# Tuning a nanobody against the ribonuclease P protein component

The target is the ribonuclease P protein component from unclassified Candidatus Saccharibacteria.

Target sequence: MLRHVNRFHGHGSLRYVYMRGQAIRSSQLTMKYIANPRRRHGRFSVVISKKVLKSAVKRNRVRRRIYEIVRLELPHIRGGFDVVIMVFSPEVLLMPHDDLRTAVKQLFSQAGLYK

Starting nanobody: EVQLLESGGGLVQPGGSLRLSCAASGFNFDIYGISWVRQAPGKGPEWVSGIYSIVDITYYADSVQGRFTISRDNSKNTLYLQMNSLRAEDTAVYYCARERLFATGSVGDPEYYDSRGQGTLVTVSS

This is the structural model for those sequences.
């Protein structure tokens, strides 16, 4: 599970990413991200709403699955980015792990987050 | 064909309220970030508010925070901007604008968007 130092959810920090960040979209996910040079390590937030999945249990499962993928990729990622991953599709709940990991890795690669 | 059509502008007294509409067609605006951007006479564009409706995210420029509310009608492809406590400095042409699928820069940059409407004029004057 991704450690708390690599997560964020403060209104001000999220707002800054929404206003100033770059965006990359896929069929299931949108990622917004921005450099944050004051921080040594990356911070990540996963956003999913009741419109996508009504069940809070299912939403938390999706968050945990994506956060685990982020944790596995973290050694290969540059520090100093704030990243918001927005989940647009309920199909993410049922995606096999390898497919979801590939989707997240493609976003990270396209954003130039890898070392 | 992507189309955005703003309406609801007009003349209003300071302290008054006005609701703008943006009718969207030709795309699924649930998956796009959409913003209100305004341009006062003789000035550059100023970002006002944005929404990612499918994830229930709304956000605002400091100048309008607490006075303006961006929203969507669930039964229509229509975006709204409720403007309360209007001030003379809110006078501008208001546009709704769709973010690019791959957007660089920030919400304040015109190139952040791939489409906008013709705008609707809001005049706040006594």
């Amino acid at each position: 599970m991704l450690r708390h130092v690599n997560r964020f959810h403060g209104h001000g920090s999220l707002r800054y990413v929404y206003m100033r960040g770059q965006a990359i979209r896929s069929s299931q996910l949108t990622m917004k991200y921005i450099a944050n040079p004051r921080r040594r390590h990356g911070r990540f937030s996963v956003v999913i709403s009741k419109k996508v999945l009504k069940s809070a249990v299912k939403r938390n499962r999706v968050r945990r699955r994506i956060y685990e993928i982020v944790r596995l990729e973290l050694p290969h990622i540059r520090g100093g980015f704030d990243v918001v991953i927005m989940v647009f599709s309920p199909e993410v709940l049922l995606m096999p792990h390898d497919d979801l990991r590939t989707a997240v890795k493609q976003l990270f690669s396209q954003a130039g987050l890898y070392k | 064909e992507v189309q955005l059509l703003e309406s609801g502008g007009g003349l209003v007294q300071p302290g008054g309220s006005l609701r703008l509409s943006c009718a969207a067609s030709g795309f699924n605006f649930d998956i796009y970030g959409i913003s209100w951007v305004r341009q006062a006479p003789g000035k550059g564009p100023e970002w006002v508010s944005g929404i990612y409706s499918i994830v229930d995210i709304t956000y605002y420029a400091d100048s309008v925070q607490g006075r303006f509310t961006i929203s969507r009608d669930n039964s229509k492809n229509t975006l709204y901007l409720q403007m309360n406590s209007l001030r003379a400095e809110d006078t501008a042409v208001y546009y709704c604008a769709r973010e690019r699928l791959f957007a660089t820069g920030s919400v304040g940059d015109p190139e952040y968007y791939d489409s906008r409407g013709q705008g609707t004029l809001v005049t706040v004057s006594s």

All structures and outcomes here are computed predictions, and none has been confirmed by experiment.

## The target helix and the strand around R25

Trial 1: what does Y59F+S106M do to the starting design? With each chain numbered sequentially, the binder's Y59, in CDR2, rests against Y18 and M19 on a target helix, and its S106, in CDR3, touches target R20.

Prediction: The pair ranks far worse, so the start remains the running best. The variant cannot be placed reliably on the target, leaving no contacts to explain the result.

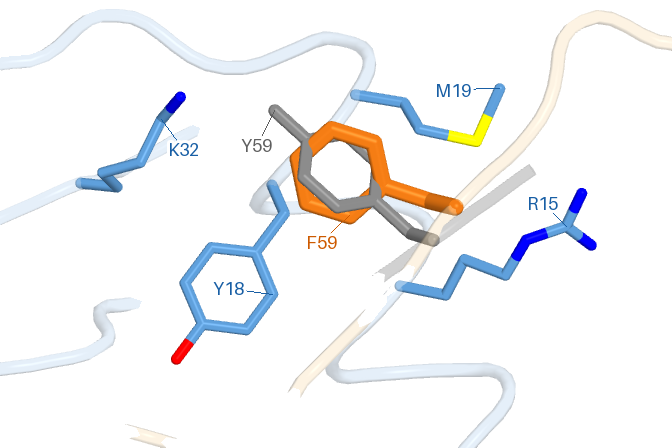
Y59F near target R15, Y18, M19 and K32, with the old side chain gray, the new one orange and target residues blue. These views use one predicted model apiece and draw its polar contacts as dashes; the text follows the consensus of the predictions, so the two can differ.

Trial 2: how does L101Y fare? The binder's L101, in CDR3, lies against R25 on a target strand.

Prediction: The mutation is predicted to strengthen binding and joins the running best. Y101 still leans on target R25 and adds a hydrogen bond to it involving the backbone, which may account for the gain.

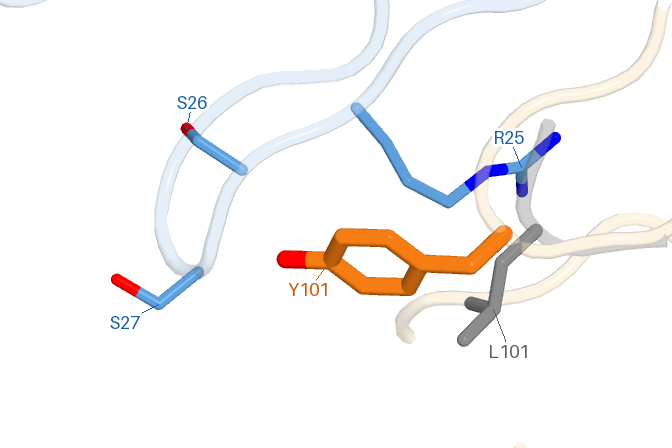
L101Y beside target R25, S26 and S27.

Trial 3: what follows from Y101G+F102N? The binder's Y101 touches and hydrogen-bonds to target R25, while F102 sits against target I24.

Prediction: The variant comes out ahead, and both mutations carry forward. G101 bonds backbone to backbone with target R25, and N102 only grazes target A23 and I24. The binder's Y32 settles against R25, as E99 and R100 lose their links to it. Flexible glycine may help the loop pair with the strand, though its effect cannot be separated from that of N102.

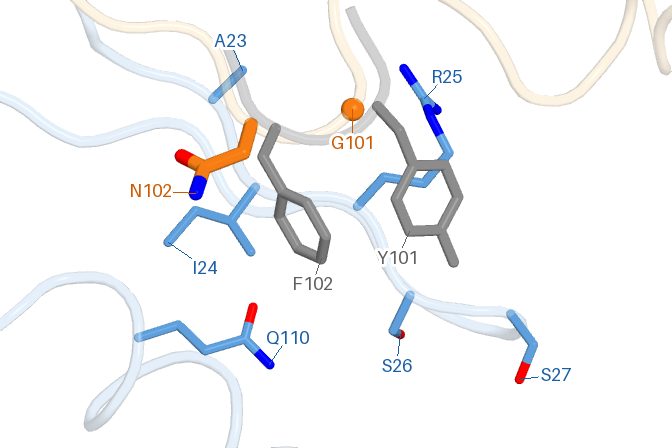
Y101G+F102N along target A23, I24 and R25.

Trial 4: what about N102Y+A103S? The binder's N102 brushes target A23 and I24, and A103 shares a main-chain hydrogen bond with A23.

Prediction: Predicted binding is weaker than for the running best. Y102 reaches target I24 and Q110, and S103 keeps the main-chain bond while adding another to the A23 backbone. Elsewhere, binder Y52 loses its packing against target K32. The new contacts may come at the expense of the fit nearby.

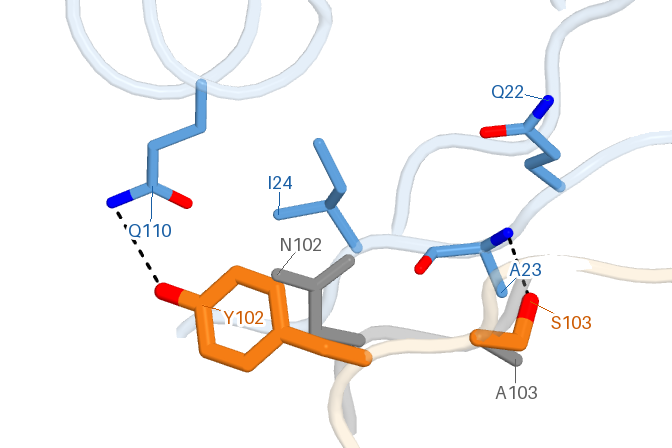
N102Y+A103S with target Q22, A23, I24 and Q110.

Trial 5: how does I31K+S106Y compare? The binder's I31, in CDR1, touches target R25 and F88 and has a backbone hydrogen bond with R25. Its S106 meets target R20.

Prediction: This pair ranks worse and is dropped. K31 keeps the hydrogen bond but loses the packing, and Y106 stays against target R20. The bonds from binder G101 and Y112 to the target backbone disappear. A positive lysine plausibly fits poorly beside an arginine and a phenyl ring, but Y106 may share the blame.

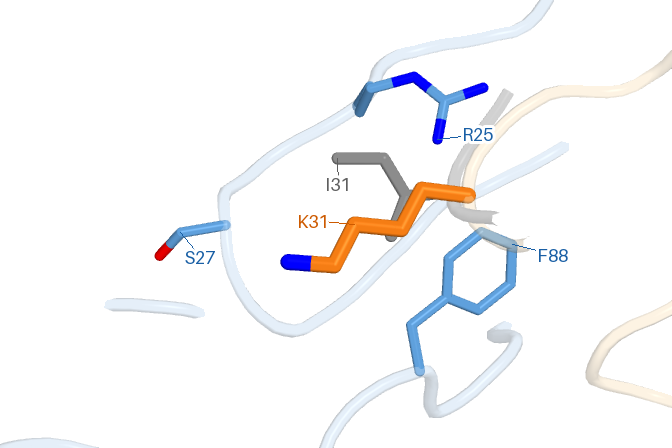
I31K near target R25, S27 and F88.

## CDR2 and CDR3 around target Y18 and R20

Trial 6: what is the effect of I57Y+R100K? The binder's I57 nestles against target Y18 and M86, while R100 only skims target R25.

Prediction: The pair is predicted to stabilize the complex and becomes the running best. Y57 keeps contact with target Y18 and hydrogen-bonds to the backbone of target R15, and binder Y52 now meets Y18 too. K100 has no lasting contact. Tyrosine, which offers the helix both a ring and a hydroxyl, is the likelier contributor, although neither mutation is tried alone.

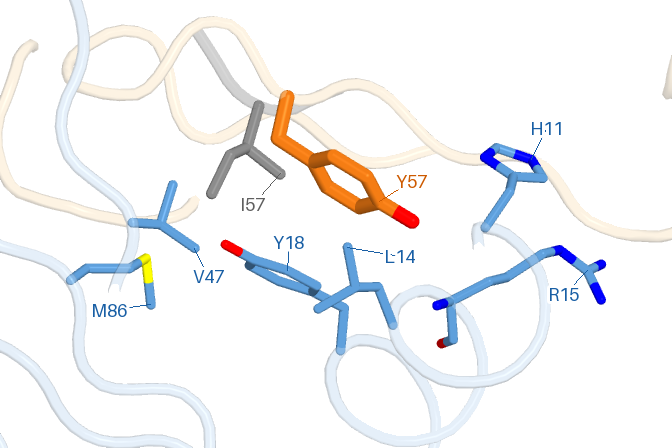
I57Y among target R15, Y18, V47 and M86.

Trial 7: where does G105S+S106E land? The binder's G105 lightly touches target R20, G21 and Q22, and S106 lies against R20.

Prediction: It falls far behind the running best. S105 remains peripheral, and E106 forms a salt bridge with target R20. However, binder Y32 loses a hydrogen bond to target R25, and binder Y52 and Y59 lose contacts with target K32. An attractive charge pair apparently does not make up for disturbing the rest of the interface.

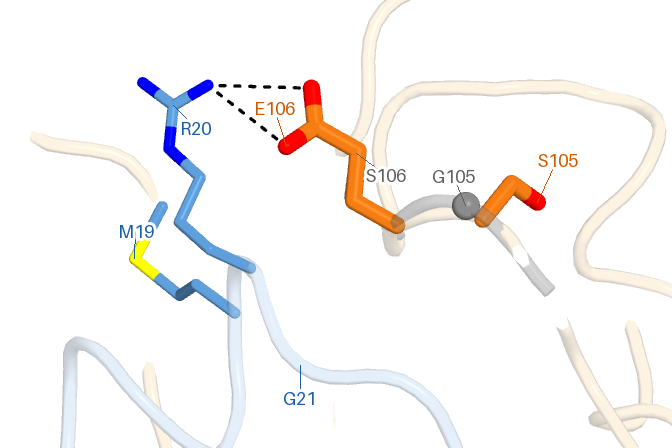
G105S+S106E beside target M19, R20 and G21.

Trial 8: what happens with Y57M+S106Y? The binder's Y57 bonds to the target's R15 backbone and rests on its Y18, while binder S106 contacts target R20.

Prediction: Predicted binding is much weaker. M57 touches target H11 and Y18 but has no hydroxyl for the R15 bond, and Y106 stays on target R20. The missing bond may matter, though S106Y also features in the loss in trial 5.

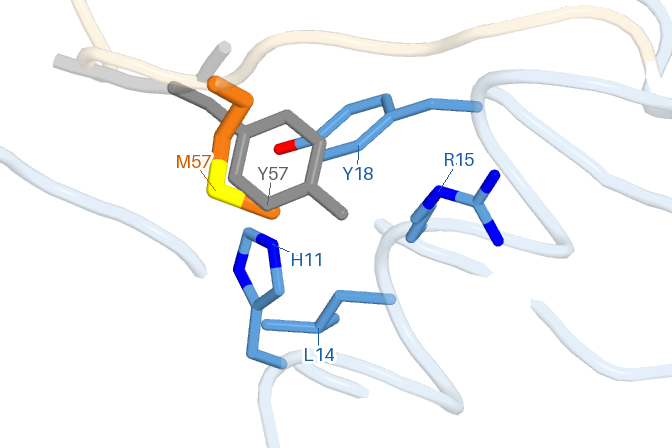
Y57M with target H11, L14, R15 and Y18.

Trial 9: how does the interface respond to Y59V+A103V? The binder's Y59 covers target Y18 and M19 and, in the running best, hydrogen-bonds to target K32. Its A103 pairs with the backbone of target A23.

Prediction: The variant ranks far worse. V59 touches target R15 and Y18 but no longer M19 or K32. V103 keeps its backbone bond and presses against A23. Valine is probably too short to do the work of Y59, and extra bulk at 103 may add to the cost.

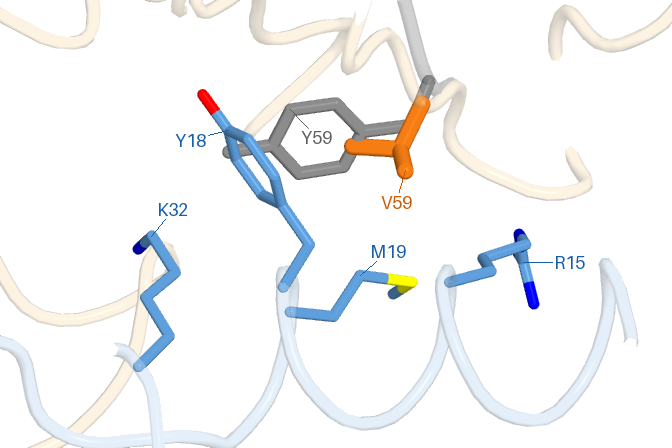
Y59V near target R15, Y18, M19 and K32.

Trial 10: what does I54G+Y57H change? The binder's I54 sits against target V52 and F88, with a backbone hydrogen bond to target S49. Its Y57 engages the target's Y18 and R15 backbone.

Prediction: The pair is predicted to destabilize the complex greatly. G54 retains the S49 bond but has no side chain to cover the hydrophobic patch. H57 touches target Y18 and V47 and hydrogen-bonds to Y18 in place of R15. Either the uncovered patch or the redirected bond could be responsible.

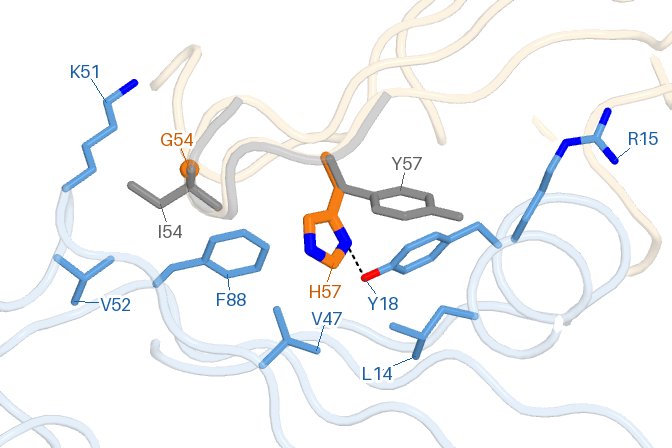
I54G+Y57H among target R15, Y18, V47, V52 and F88.

## Target A23, K32 and the surrounding surface

Trial 11: what does A103M do by itself? The binder's A103 makes a main-chain hydrogen bond with target A23.

Prediction: It is predicted to weaken binding sharply. M103 lies against A23 without that bond, and the hydrogen bonds from binder Y32 to target R25 and binder Y59 to target K32 also go. There seems to be little room for a long side chain where the backbones meet.

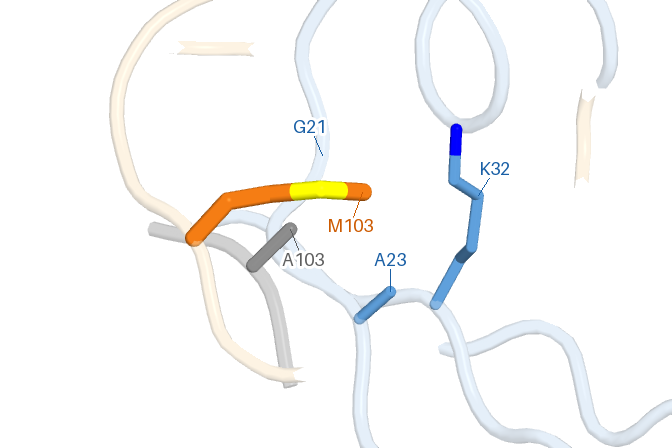
A103M beside target G21, A23 and K32.

Trial 12: how does I54M+Y112V perform? The binder's I54 contacts target S49, V52 and F88, and Y112 hydrogen-bonds to the target's K32 and G21 backbone.

Prediction: The design comes out far behind. M54 preserves the old contacts and adds target K51, whereas V112 has no consistent hold on the target. Losing the tyrosine's reach and hydroxyl is the more plausible cause, though the pair does not isolate it.

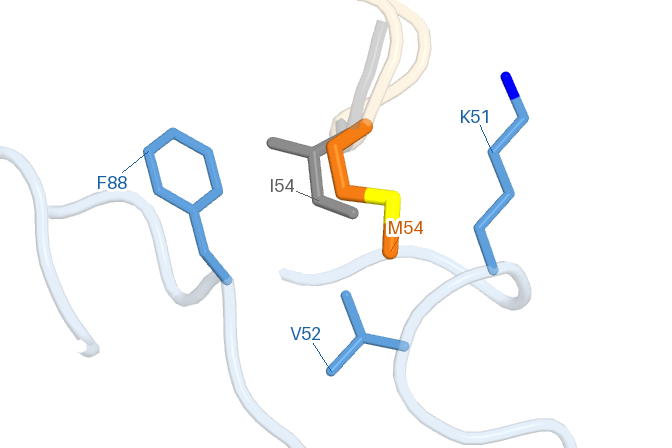
I54M with target K51, V52 and F88.

Trial 13: what comes of E99A+A103Y? The binder's E99 forms a salt bridge with target K32, and A103 bonds to the main chain of target A23.

Prediction: Binding is predicted to be far weaker. A99 drops out of contact. Y103 keeps the backbone bond, lies over target Q22 and A23, and hydrogen-bonds to K32, while binder Y59 loses its own bond to that lysine. A neutral hydroxyl may be a poor substitute for a carboxylate, and the ring may crowd the loop.

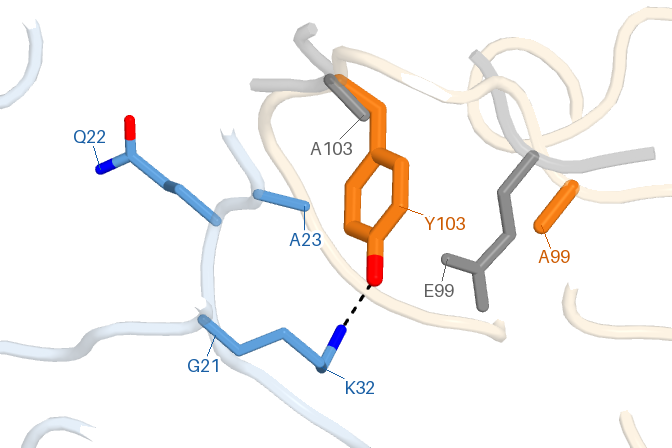
E99A+A103Y near target G21, Q22, A23 and K32.

Trial 14: what about Y59R+E99R? Both binder residues engage target K32, Y59 by a hydrogen bond and E99 by a salt bridge. Y59 also rests on target Y18 and M19.

Prediction: This variant ranks far worse. No trustworthy arrangement of the complex emerges, so repulsion between the new arginines and target K32 is only a chemical guess.

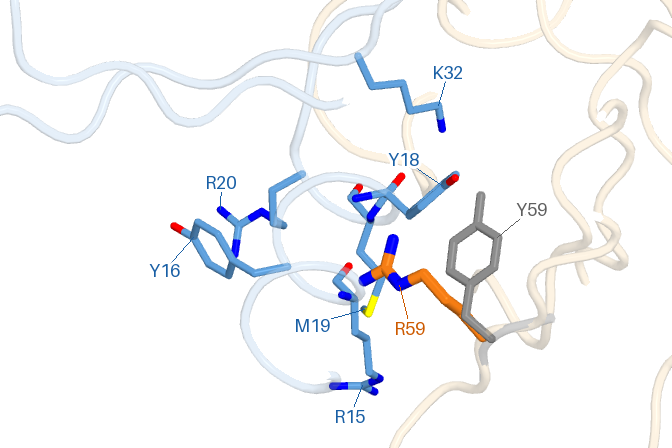
Y59R laid onto the earlier design's pose, near target Y18, M19 and K32.

Trial 15: how does Y52G+G101S turn out? The binder's Y52 fits against target Y18, K32 and M86, and G101 pairs with the backbone of target R25.

Prediction: It lands far behind the running best, with a binding position too uncertain to read contacts from. Removing a central ring could leave a cavity, and serine could restrict the loop at 101.

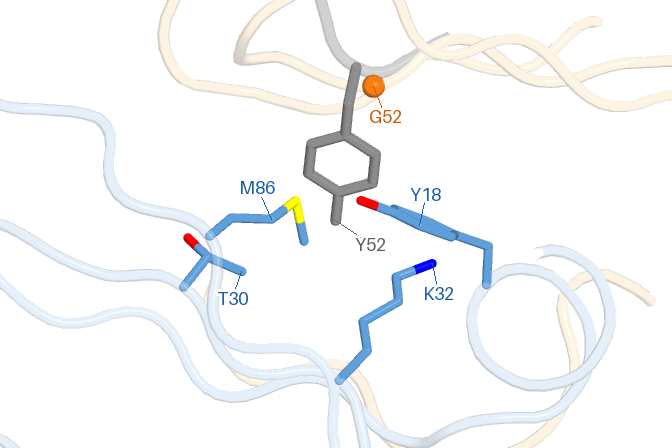
Y52G laid onto the earlier design's pose, with target Y18, T30, K32 and M86.

Trial 16: what is the result of I31L+Y59F? The binder's I31 leans on target R25 and F88. Its Y59 touches target Y18 and M19 and hydrogen-bonds to target K32.

Prediction: These conservative mutations are predicted to weaken binding greatly. L31 keeps target F88 but trades packing on R25 for a backbone hydrogen bond, and binder Y32 loses its bond to R25. F59 keeps the ring contacts without the K32 bond. The hydroxyl may matter, as Y59F also appears in trial 1, but it has a partner mutation both times.

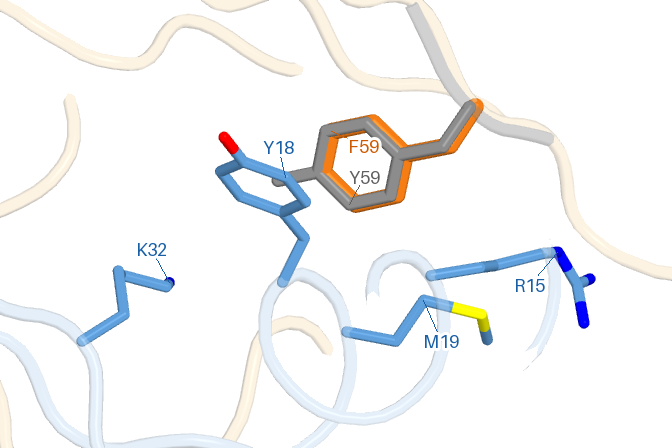
Y59F beside target R15, Y18, M19 and K32.

Trial 17: how does Y52W+A103M rank? The binder's Y52 contacts target Y18, K32 and M86, and A103 bonds to the backbone of target A23.

Prediction: It ranks far worse. W52 extends its contacts to target L14 and V84, and M103 retains the backbone bond this time. However, binder S53 loses its bond to target K51, and binder V55 leaves target M86. Since A103M alone is already very costly, the effect of tryptophan remains unclear.

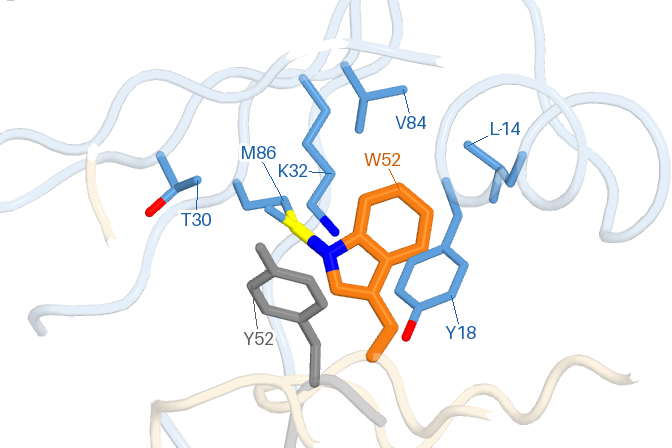
Y52W among target L14, Y18, K32, V84 and M86.

## The whole interface

The overall best design comes from trial 6. It carries I57Y+R100K+L101G+F102N, ranks far better than the start and has a confidently predicted interface.

Final nanobody: EVQLLESGGGLVQPGGSLRLSCAASGFNFDIYGISWVRQAPGKGPEWVSGIYSIVDYTYYADSVQGRFTISRDNSKNTLYLQMNSLRAEDTAVYYCAREKGNATGSVGDPEYYDSRGQGTLVTVSS

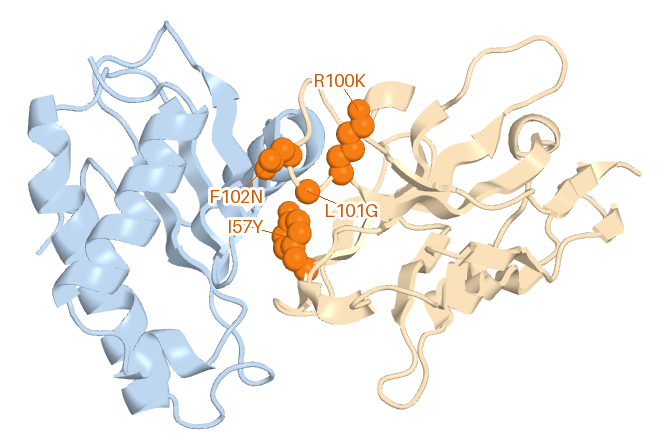
The final complex, with the target pale blue, the binder pale orange and side chains that differ from the start as orange spheres.

The predictions favor a binder that surrounds target K32 with an acid at 99 and tyrosines at 52, 59 and 112. Along the target helix, they favor tyrosines at binder positions 57 and 59, which combine packing against target Y18 with hydrogen bonding. Isoleucines at binder positions 31 and 54 supply hydrophobic cover for target F88. Binder D56 and D62 form salt bridges with target K51 and R15, respectively, though neither is varied.

Along the target strand from A23 to R25, the predictions favor backbone pairing through small binder residues, G101 and A103. They argue against bulk at 103, the only penalty isolated by a single mutation. Paired mutations also caution against replacing binder S106, stripping away the tyrosines' rings or hydroxyls, and placing positive charge at binder positions 31, 59 or 99.